A tyrosine on one strand of the target, an aminopeptidase, lies under the patch where the framework and CDR2 of a nanobody come together. Around it are more tyrosines, a short helix and loops rich in charged residues.

Target sequence: MGSVPENFTYKGKTYTPKTFAASLGIDPGDYISFTSYTHHPFYSSFVLEIPDNWSNGSFINVPIEDLVAIAENAVENGYSVAWDGDVSEKTFSARKGIAVLPANDRGEEVWEKPGEEVSATQELRQQTFESFSTTDDHLMHITGVAKDQNGTHYFYIKNSWGEISPYDGYLYMSEPYFRLKTVSIMVHKDAVPENVKKKLGWNL

Starting nanobody sequence: QVQLQESGGGLVQAGGSLRLSCVASGRPISENNNVWFRQAPGKERKFVAAIIGERLFYAESVKGRFTISRDNAKNTVHLQMNSLKPEDTAVYYCHSPHIETLEDYWGKGTQVTVSS

Here is the predicted structure of the unmutated complex.
Amino acid sequence: MGSVPENFTYKGKTYTPKTFAASLGIDPGDYISFTSYTHHPFYSSFVLEIPDNWSNGSFINVPIEDLVAIAENAVENGYSVAWDGDVSEKTFSARKGIAVLPANDRGEEVWEKPGEEVSATQELRQQTFESFSTTDDHLMHITGVAKDQNGTHYFYIKNSWGEISPYDGYLYMSEPYFRLKTVSIMVHKDAVPENVKKKLGWNL
Amino acid sequence: QVQLQESGGGLVQAGGSLRLSCVASGRPISENNNVWFRQAPGKERKFVAAIIGERLFYAESVKGRFTISRDNAKNTVHLQMNSLKPEDTAVYYCHSPHIETLEDYWGKGTQVTVSS
Repeated sequence: MGSVPENFTYKGKTYTPKTFAASLGIDPGDYISFTSYTHHPFYSSFVLEIPDNWSNGSFINVPIEDLVAIAENAVENGYSVAWDGDVSEKTFSARKGIAVLPANDRGEEVWEKPGEEVSATQELRQQTFESFSTTDDHLMHITGVAKDQNGTHYFYIKNSWGEISPYDGYLYMSEPYFRLKTVSIMVHKDAVPENVKKKLGWNL
Repeated sequence: QVQLQESGGGLVQAGGSLRLSCVASGRPISENNNVWFRQAPGKERKFVAAIIGERLFYAESVKGRFTISRDNAKNTVHLQMNSLKPEDTAVYYCHSPHIETLEDYWGKGTQVTVSS
């Protein structure tokens, strides 16, 4: 990270590695990017093959269950999660405050009450990535977790993050949506759960 | 102009209960999502509970203890808080983003203090 950009006013303008790190509020060296795809070994690093990774950043690859656990552990322990993912589904609505993956077309009922969602398996996630049905087209910050009345897990996304996540209001992204449409997350290294740290070979 | 007014906060012993109310004026709360947040001293504002349509959302730290409800006829959102813990001490804010216009309305907050 360059030392000079901290002397400039970049409010509301540039999106650089520095401004992205600044949106996380701390030293970029303490942040780690995770993804979950089967074309590379799990618990190893690789350069993720997406158009927006033009700087060839490295990502740690984990099973989808661990990606979810990292995000949940982070927010439960007071860390935010930088989320990079796909918001192109018709059932993603910042206006309604809901992002879900219904198993069947439910029309407007999808906004009113919970229903059955797609089983977002590791394999389905891989298929949608490889077919370009899932692309990284938005950056947002996850700041909490929630459950609905049926026990479905959601990630809570706050829209007040200026240059990086411009969505007004707040959004509840279901765990199935997160599983399928998340390309990557970035978290503080201390937000990683102990069982994942062990699998990565990190000191406890 | 929409105004939100919280009430029902106060000092309560651990294990006790409080019922917060948020009365809206200007527009029906049925046209809005309805959310409670809280902010503990020195901490970021955090989600507590929400009503979006018929979906009821709860943060894990309050699920089973808090119940959000709304009374459209009285234009009021409630947060019933049971089995209160010192960790629930915070200023509680009512938030009511409009579904169609994305207008963003906040109350001034009500203090809840849970003593051990």

All structures and binding outcomes here are computed, and none has been checked by experiment. Residues are numbered sequentially along each chain, without an antibody numbering scheme.

In the starting model, binder F47, A50, I52 and F57 surround that tyrosine, Y172. The CDR2 backbone hydrogen-bonds to target E112, K147 and Q149, while CDR3 rests against target D168 and Y170. Each variant is built on and compared with the best design so far, called the reference.

The CDR3 change P97R improves the modelled interface. The proline lies against target Y170, whereas the arginine hydrogen-bonds to the backbone of target D168, suggesting that a long hydrogen-bond donor suits this loop. Elsewhere, binder L56 gains contact with target Q149, while binder F37 and L102 lose theirs with target Y156 and D168, respectively. This variant becomes the reference.

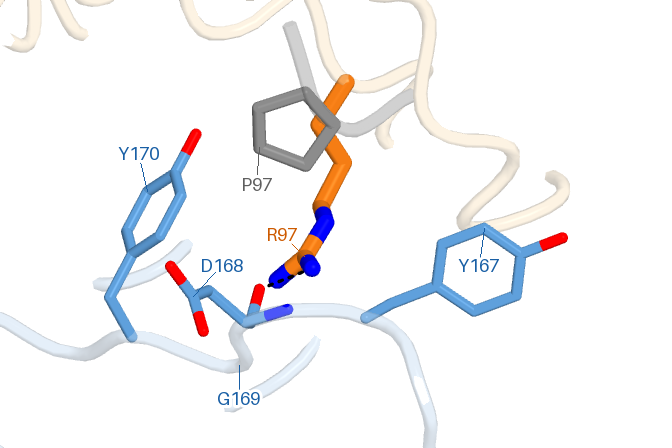
P97R beside target Y167, D168, G169 and Y170, with the old side chain gray, the new one orange and target residues blue. Dashes in these pictures mark polar contacts in a single prediction; the text follows the consensus of the predictions, so the two can differ.

With N33Y in CDR1 and L102I in CDR3, predicted binding stays about the same. Binder position 33 trades a hydrogen bond to the backbone of target K96 for one to the backbone of Y170, and the isoleucine meets target R95 as the leucine does. The exchange appears roughly even, and neither change is kept.

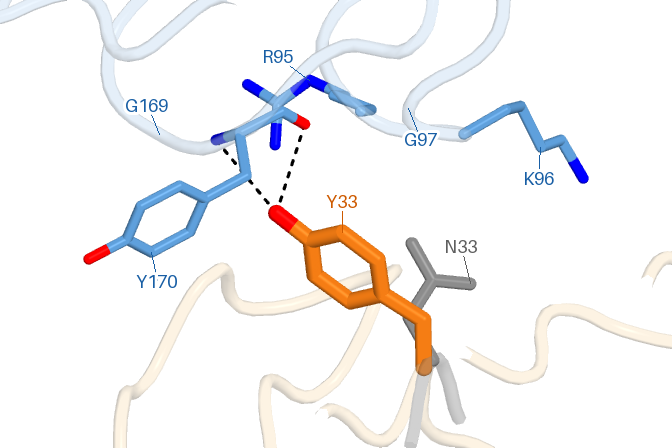
N33Y among target R95, K96, G97, G169 and Y170.

The CDR2 variant R55T is predicted to bind more weakly. Although it sits near the like charge of target R106, the arginine lies along target I98, K113 and P114 and hydrogen-bonds to Y154 and the backbones of V110 and K113. Threonine retains only the P114 contact and a main-chain hydrogen bond with target E112. It is probably too short to span this recess, and the arginine stays.

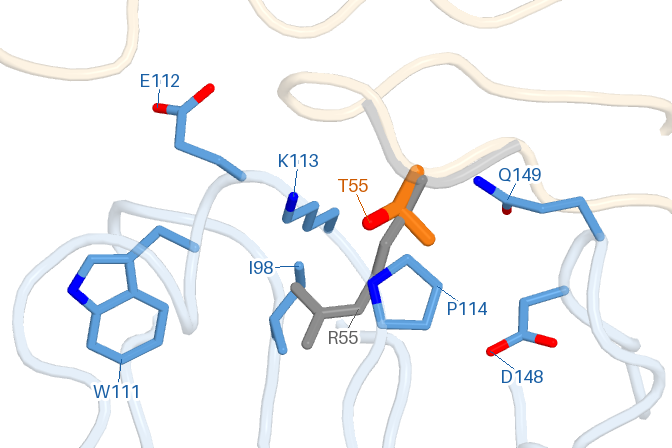
R55T with target I98, W111, E112, K113 and P114.

Under R55V, the modelled interface deteriorates sharply. Valine touches target K113 and P114 and keeps the main-chain bond with E112, but loses I98 and the arginine's other hydrogen bonds. A small hydrophobic group seems a poor substitute for reach, although the contacts do not explain why it fares worse than threonine. The change is dropped.

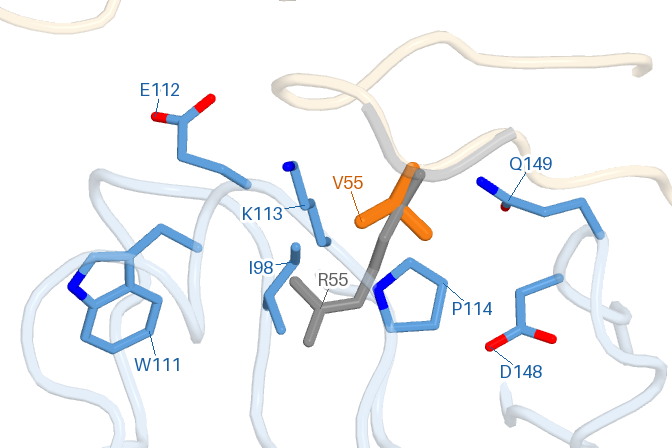
R55V with target I98, W111, E112, K113 and P114.

Reversing a CDR3 charge with E100K gives a variant predicted to bind more weakly. The glutamate's backbone hydrogen-bonds to target R95, whereas the lysine makes no lasting contact, and binder N33 also loses its bond to target K96. A positive charge may be unwelcome beside these basic target residues. The reference keeps E100.

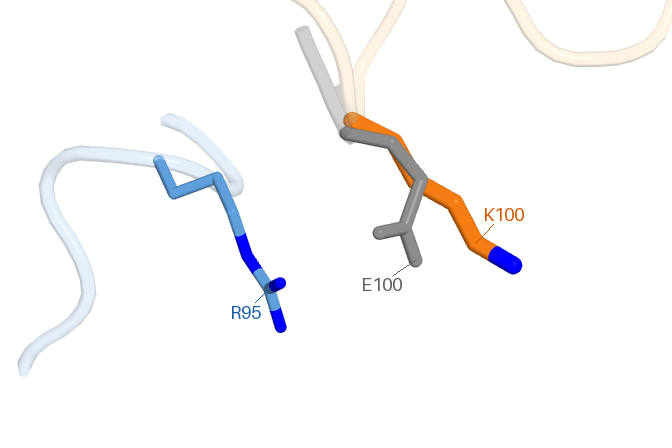
E100K near target R95.

When the CDR2 changes E54M and R55L are combined, the modelled interface deteriorates severely. In the reference, the backbone of binder E54 bonds to target E112 and Q149, next to the arginine's extensive contacts. The variant cannot be placed reliably on the target, so its contacts are unknown and the loss cannot be assigned to either change. Both are discarded.

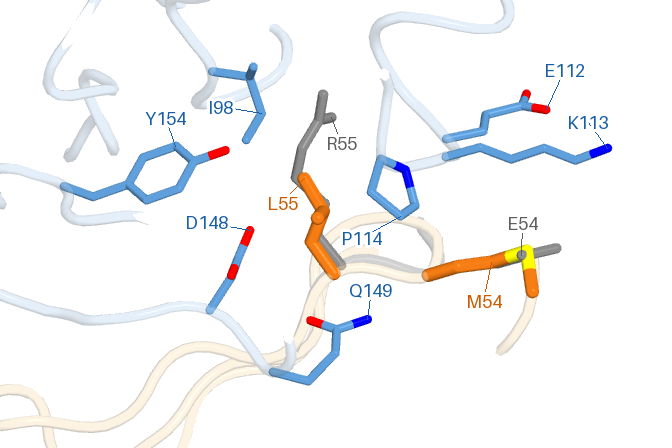
E54M and R55L with target I98, E112, K113, P114, Q149 and Y154.

The variant carrying R55F is predicted to bind more tightly. Phenylalanine gives up the hydrogen bonds made at this position, but preserves packing against target I98, K113 and P114 and extends it to W111 and E112. A broad aromatic ring plausibly fills this recess better, and it also removes a positive charge from the vicinity of target R106. R55F joins P97R in the reference.

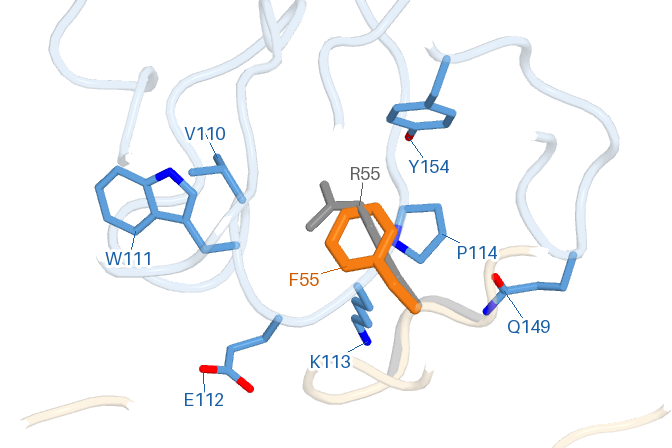
R55F beside target V110, W111, E112, K113 and P114.

At the neighbouring position, E54Y makes the modelled interface deteriorate markedly. The backbone bonds to target E112 and Q149 persist, but the side chain moves its packing from target K113 to E112. Losing an acidic group beside that lysine may contribute, although so modest a shift does not fully explain so large an effect. The glutamate is retained.

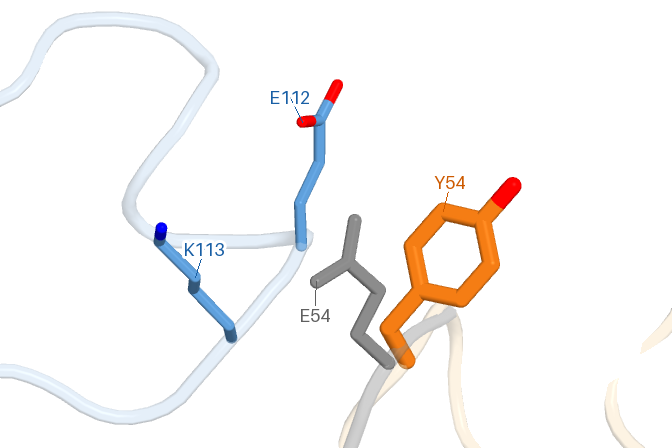
E54Y next to target E112 and K113.

I52L, also in CDR2, leaves predicted binding essentially unchanged. Both isomers sit against target I98 and Y172, and leucine additionally reaches G97. This hydrophobic patch appears to accept either branching pattern, and the reference keeps isoleucine.

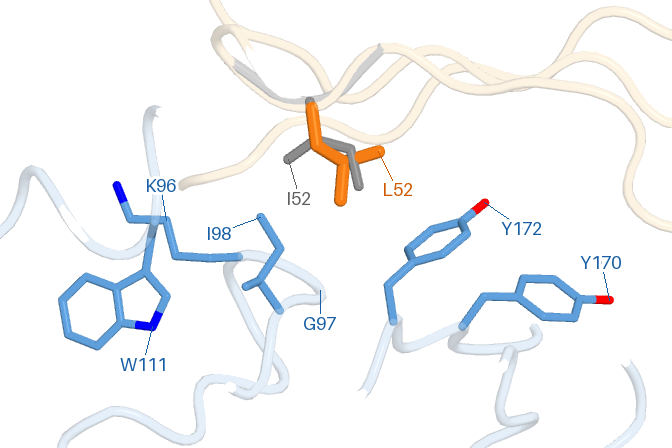
I52L among target K96, G97, I98, W111, Y170 and Y172.

With G53R and L56Q together in CDR2, the modelled interface improves. The glycine only grazes target E112, whereas the arginine lies against it and forms a salt bridge. Glutamine reproduces the leucine's packing and backbone hydrogen bonds with target Q149. The new charge pair is chemically favorable, but no variant separates the two changes, so the gain belongs to them jointly. Both enter the reference.

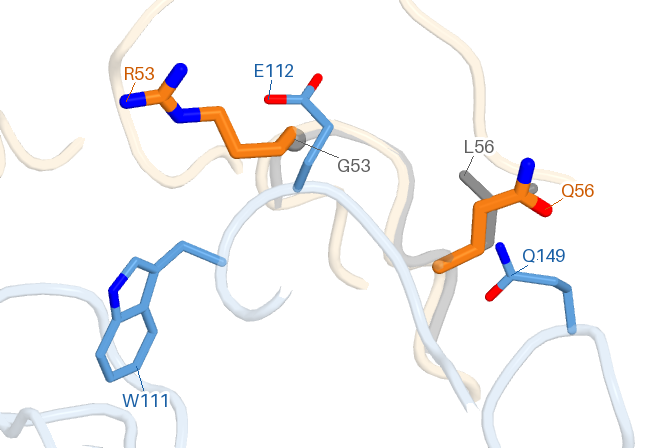
G53R and L56Q with target W111, E112 and Q149.

The F55L variant is predicted to bind much more weakly. Leucine still meets target I98, E112, K113 and P114 and restores the main-chain bond with E112, but it does not reach W111. Binder N33, F47 and I99 also lose interactions with target K96, A146 and R95, respectively. As with threonine and valine, the likely problem is a side chain too small for the recess. Phenylalanine stays.

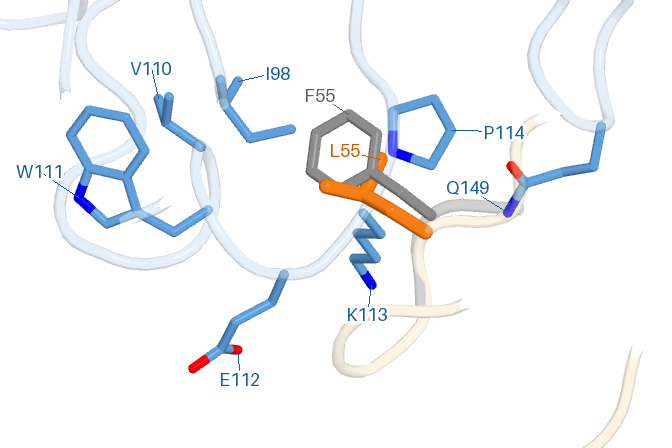
F55L beside target I98, W111, E112, K113 and P114.

F57D, further along CDR2, causes the modelled interface to deteriorate greatly. The phenylalanine nestles among target I98, D148, Y154 and Y172, while the aspartate variant yields no trustworthy binding geometry. Aspartate presumably leaves this largely hydrophobic pocket unfilled and brings a negative charge close to target D148. It is not kept.

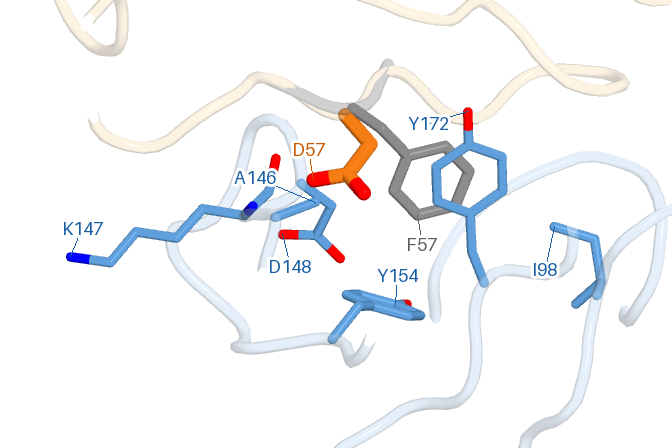
F57D laid onto the earlier design's pose, with target I98, D148, Y154 and Y172.

With the CDR2 change Y58G, the nanobody is predicted to bind more weakly. The main-chain hydrogen bond with target K147 survives, and the only contact lost is between the backbone of binder I99 and target R95. The local contacts therefore offer no explanation, though glycine may loosen a strand that tyrosine helps to hold in shape. The reference is unchanged.

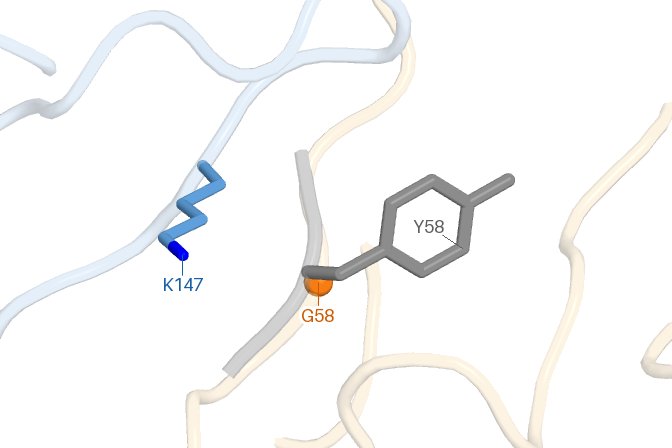
Y58G next to target K147.

For F57N, the modelled interface deteriorates steeply. The nanobody adopts a different pose, in which asparagine touches target Y156 instead of the pocket formed by I98, D148, Y154 and Y172. Because asparagine is neutral, charge alone cannot account for both results at binder position 57, and loss of the large hydrophobic ring is the likelier common cause. F57 remains.

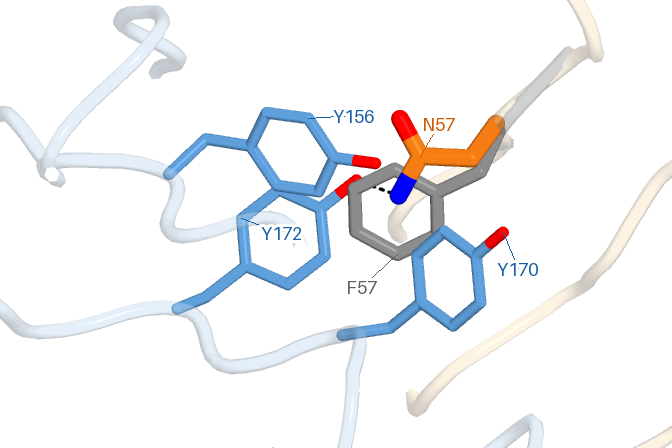
F57N with the old binder laid onto the new pose, near target Y156, Y170 and Y172.

Pairing I99M with L102G in CDR3 makes little difference to predicted binding. Methionine keeps the packing against target R95 and K96 but lacks the backbone bond to R95, and glycine gives up the leucine's contacts with target R95 and Y167. Binder N33 also loses its bond to target K96. These interactions seem dispensable, unless the changes offset each other, and neither change is adopted.

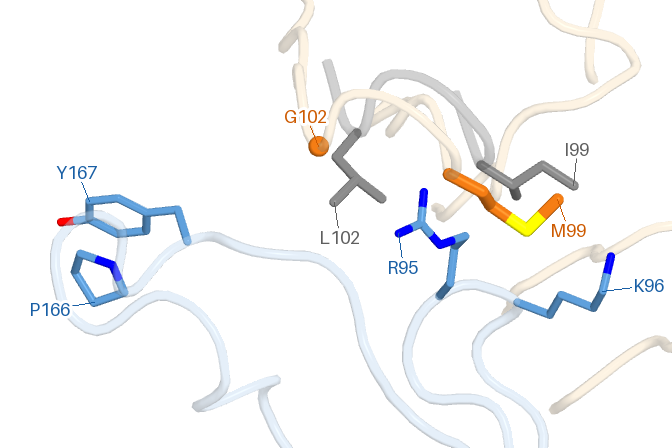
I99M and L102G with target R95, K96, P166 and Y167.

After D104L in CDR3, the modelled interface is about as good as before. Leucine removes a negative charge near target D168 and scarcely touches that residue. Meanwhile, binder R97 switches its hydrogen bond from the backbone of target D168 to that of R95. Any relief of repulsion appears small or is cancelled by the rearrangement, so aspartate stays.

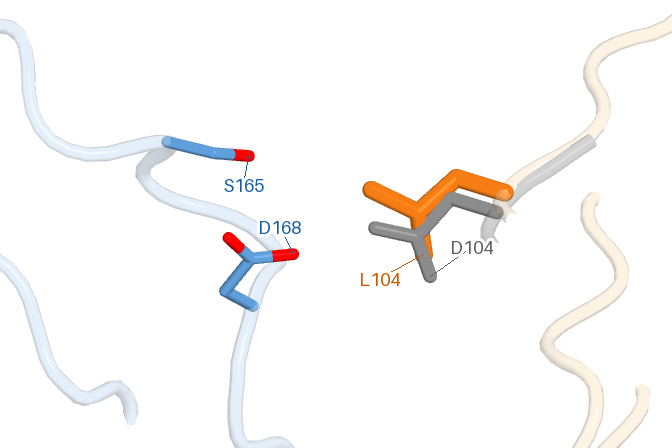
D104L near target S165 and D168.

The CDR3 variant T101H is predicted to bind about as tightly as the reference. Threonine only brushes target R95, and histidine finds no stable partner, as expected of a peripheral position. Binder D104 gains contact with target Y167, while binder H95 and R97 lose theirs with target Y170 and D168, respectively. The change is not carried forward.

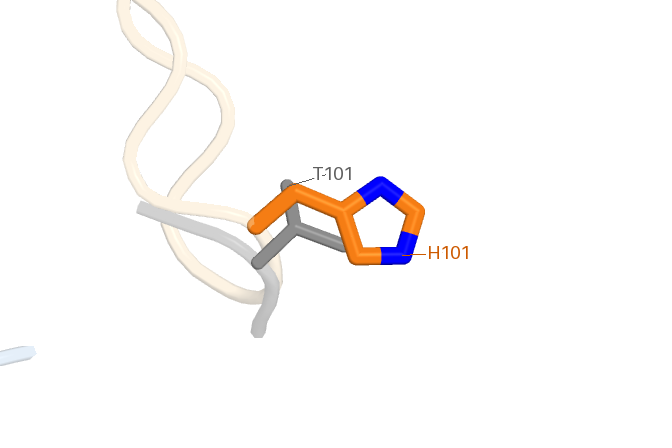
T101H, with no target residue close enough to be drawn.

N33Q in CDR1 neither improves nor worsens the modelled interface appreciably. The longer amide exchanges the bond to the backbone of target K96 for bonds to Y167 and the backbone of Y170. Binder F47 loses contact with target A146, and binder H95 with target Y170. Gains and losses plausibly balance, and the reference stands.

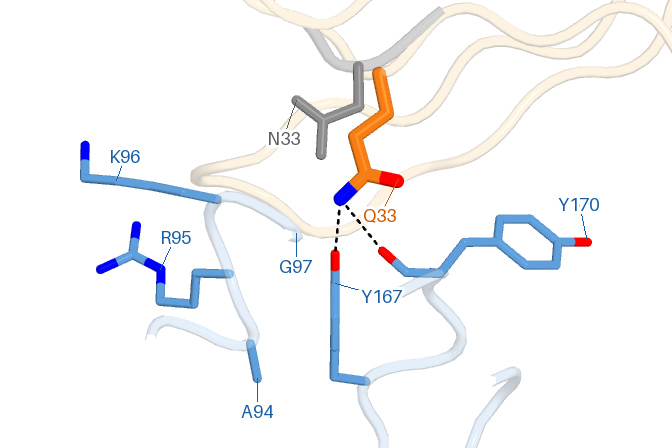
N33Q among target R95, K96, G97, Y167 and Y170.

The best design overall carries G53R, R55F, L56Q and P97R. It is predicted to bind much more tightly than the starting nanobody, and its interface is modelled with confidence.

Final nanobody sequence: QVQLQESGGGLVQAGGSLRLSCVASGRPISENNNVWFRQAPGKERKFVAAIIREFQFYAESVKGRFTISRDNAKNTVHLQMNSLKPEDTAVYYCHSRHIETLEDYWGKGTQVTVSS

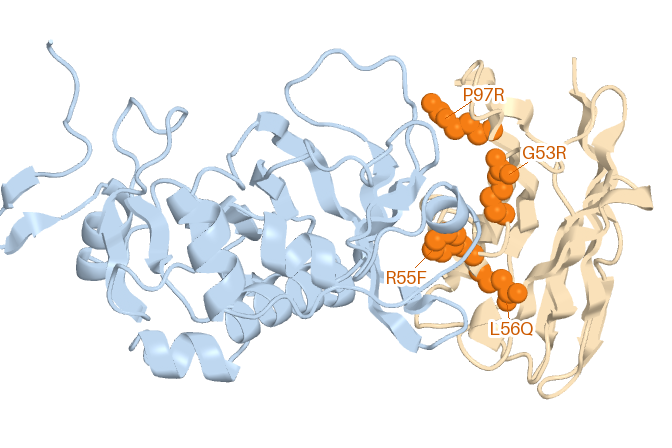
The whole final complex, with the target pale blue, the binder pale orange and side chains that differ from the start as orange spheres.

Against this target, the predictions favor an interface carried by CDR2, with aromatic rings at binder positions 55 and 57. F55 fills the recess lined by target I98, W111, K113 and P114, and F57 occupies the pocket between target I98, D148, Y154 and Y172. Beside them, the models favor isoleucine or leucine at binder position 52, glutamate at 54 and tyrosine at 58. Binder R53 and Q56 are favored as a pair, with the arginine forming a salt bridge to target E112. The CDR2 backbone bonds to target E112, K147 and Q149, and the framework adds contacts that no variant tests directly, including binder F47 against target Y172 and a salt bridge from binder E60 to target K147.

In CDR3, the predictions prefer arginine to proline at position 97, where it can reach the target backbone. Binder positions 33, 99, 101, 102 and 104 tolerate the changes tried without benefiting from them. The changes to avoid, on this computed evidence, are smaller nonaromatic side chains at 55, small polar or acidic ones at 57, tyrosine at 54, glycine at 58, and lysine at 100 beside the target's basic loop.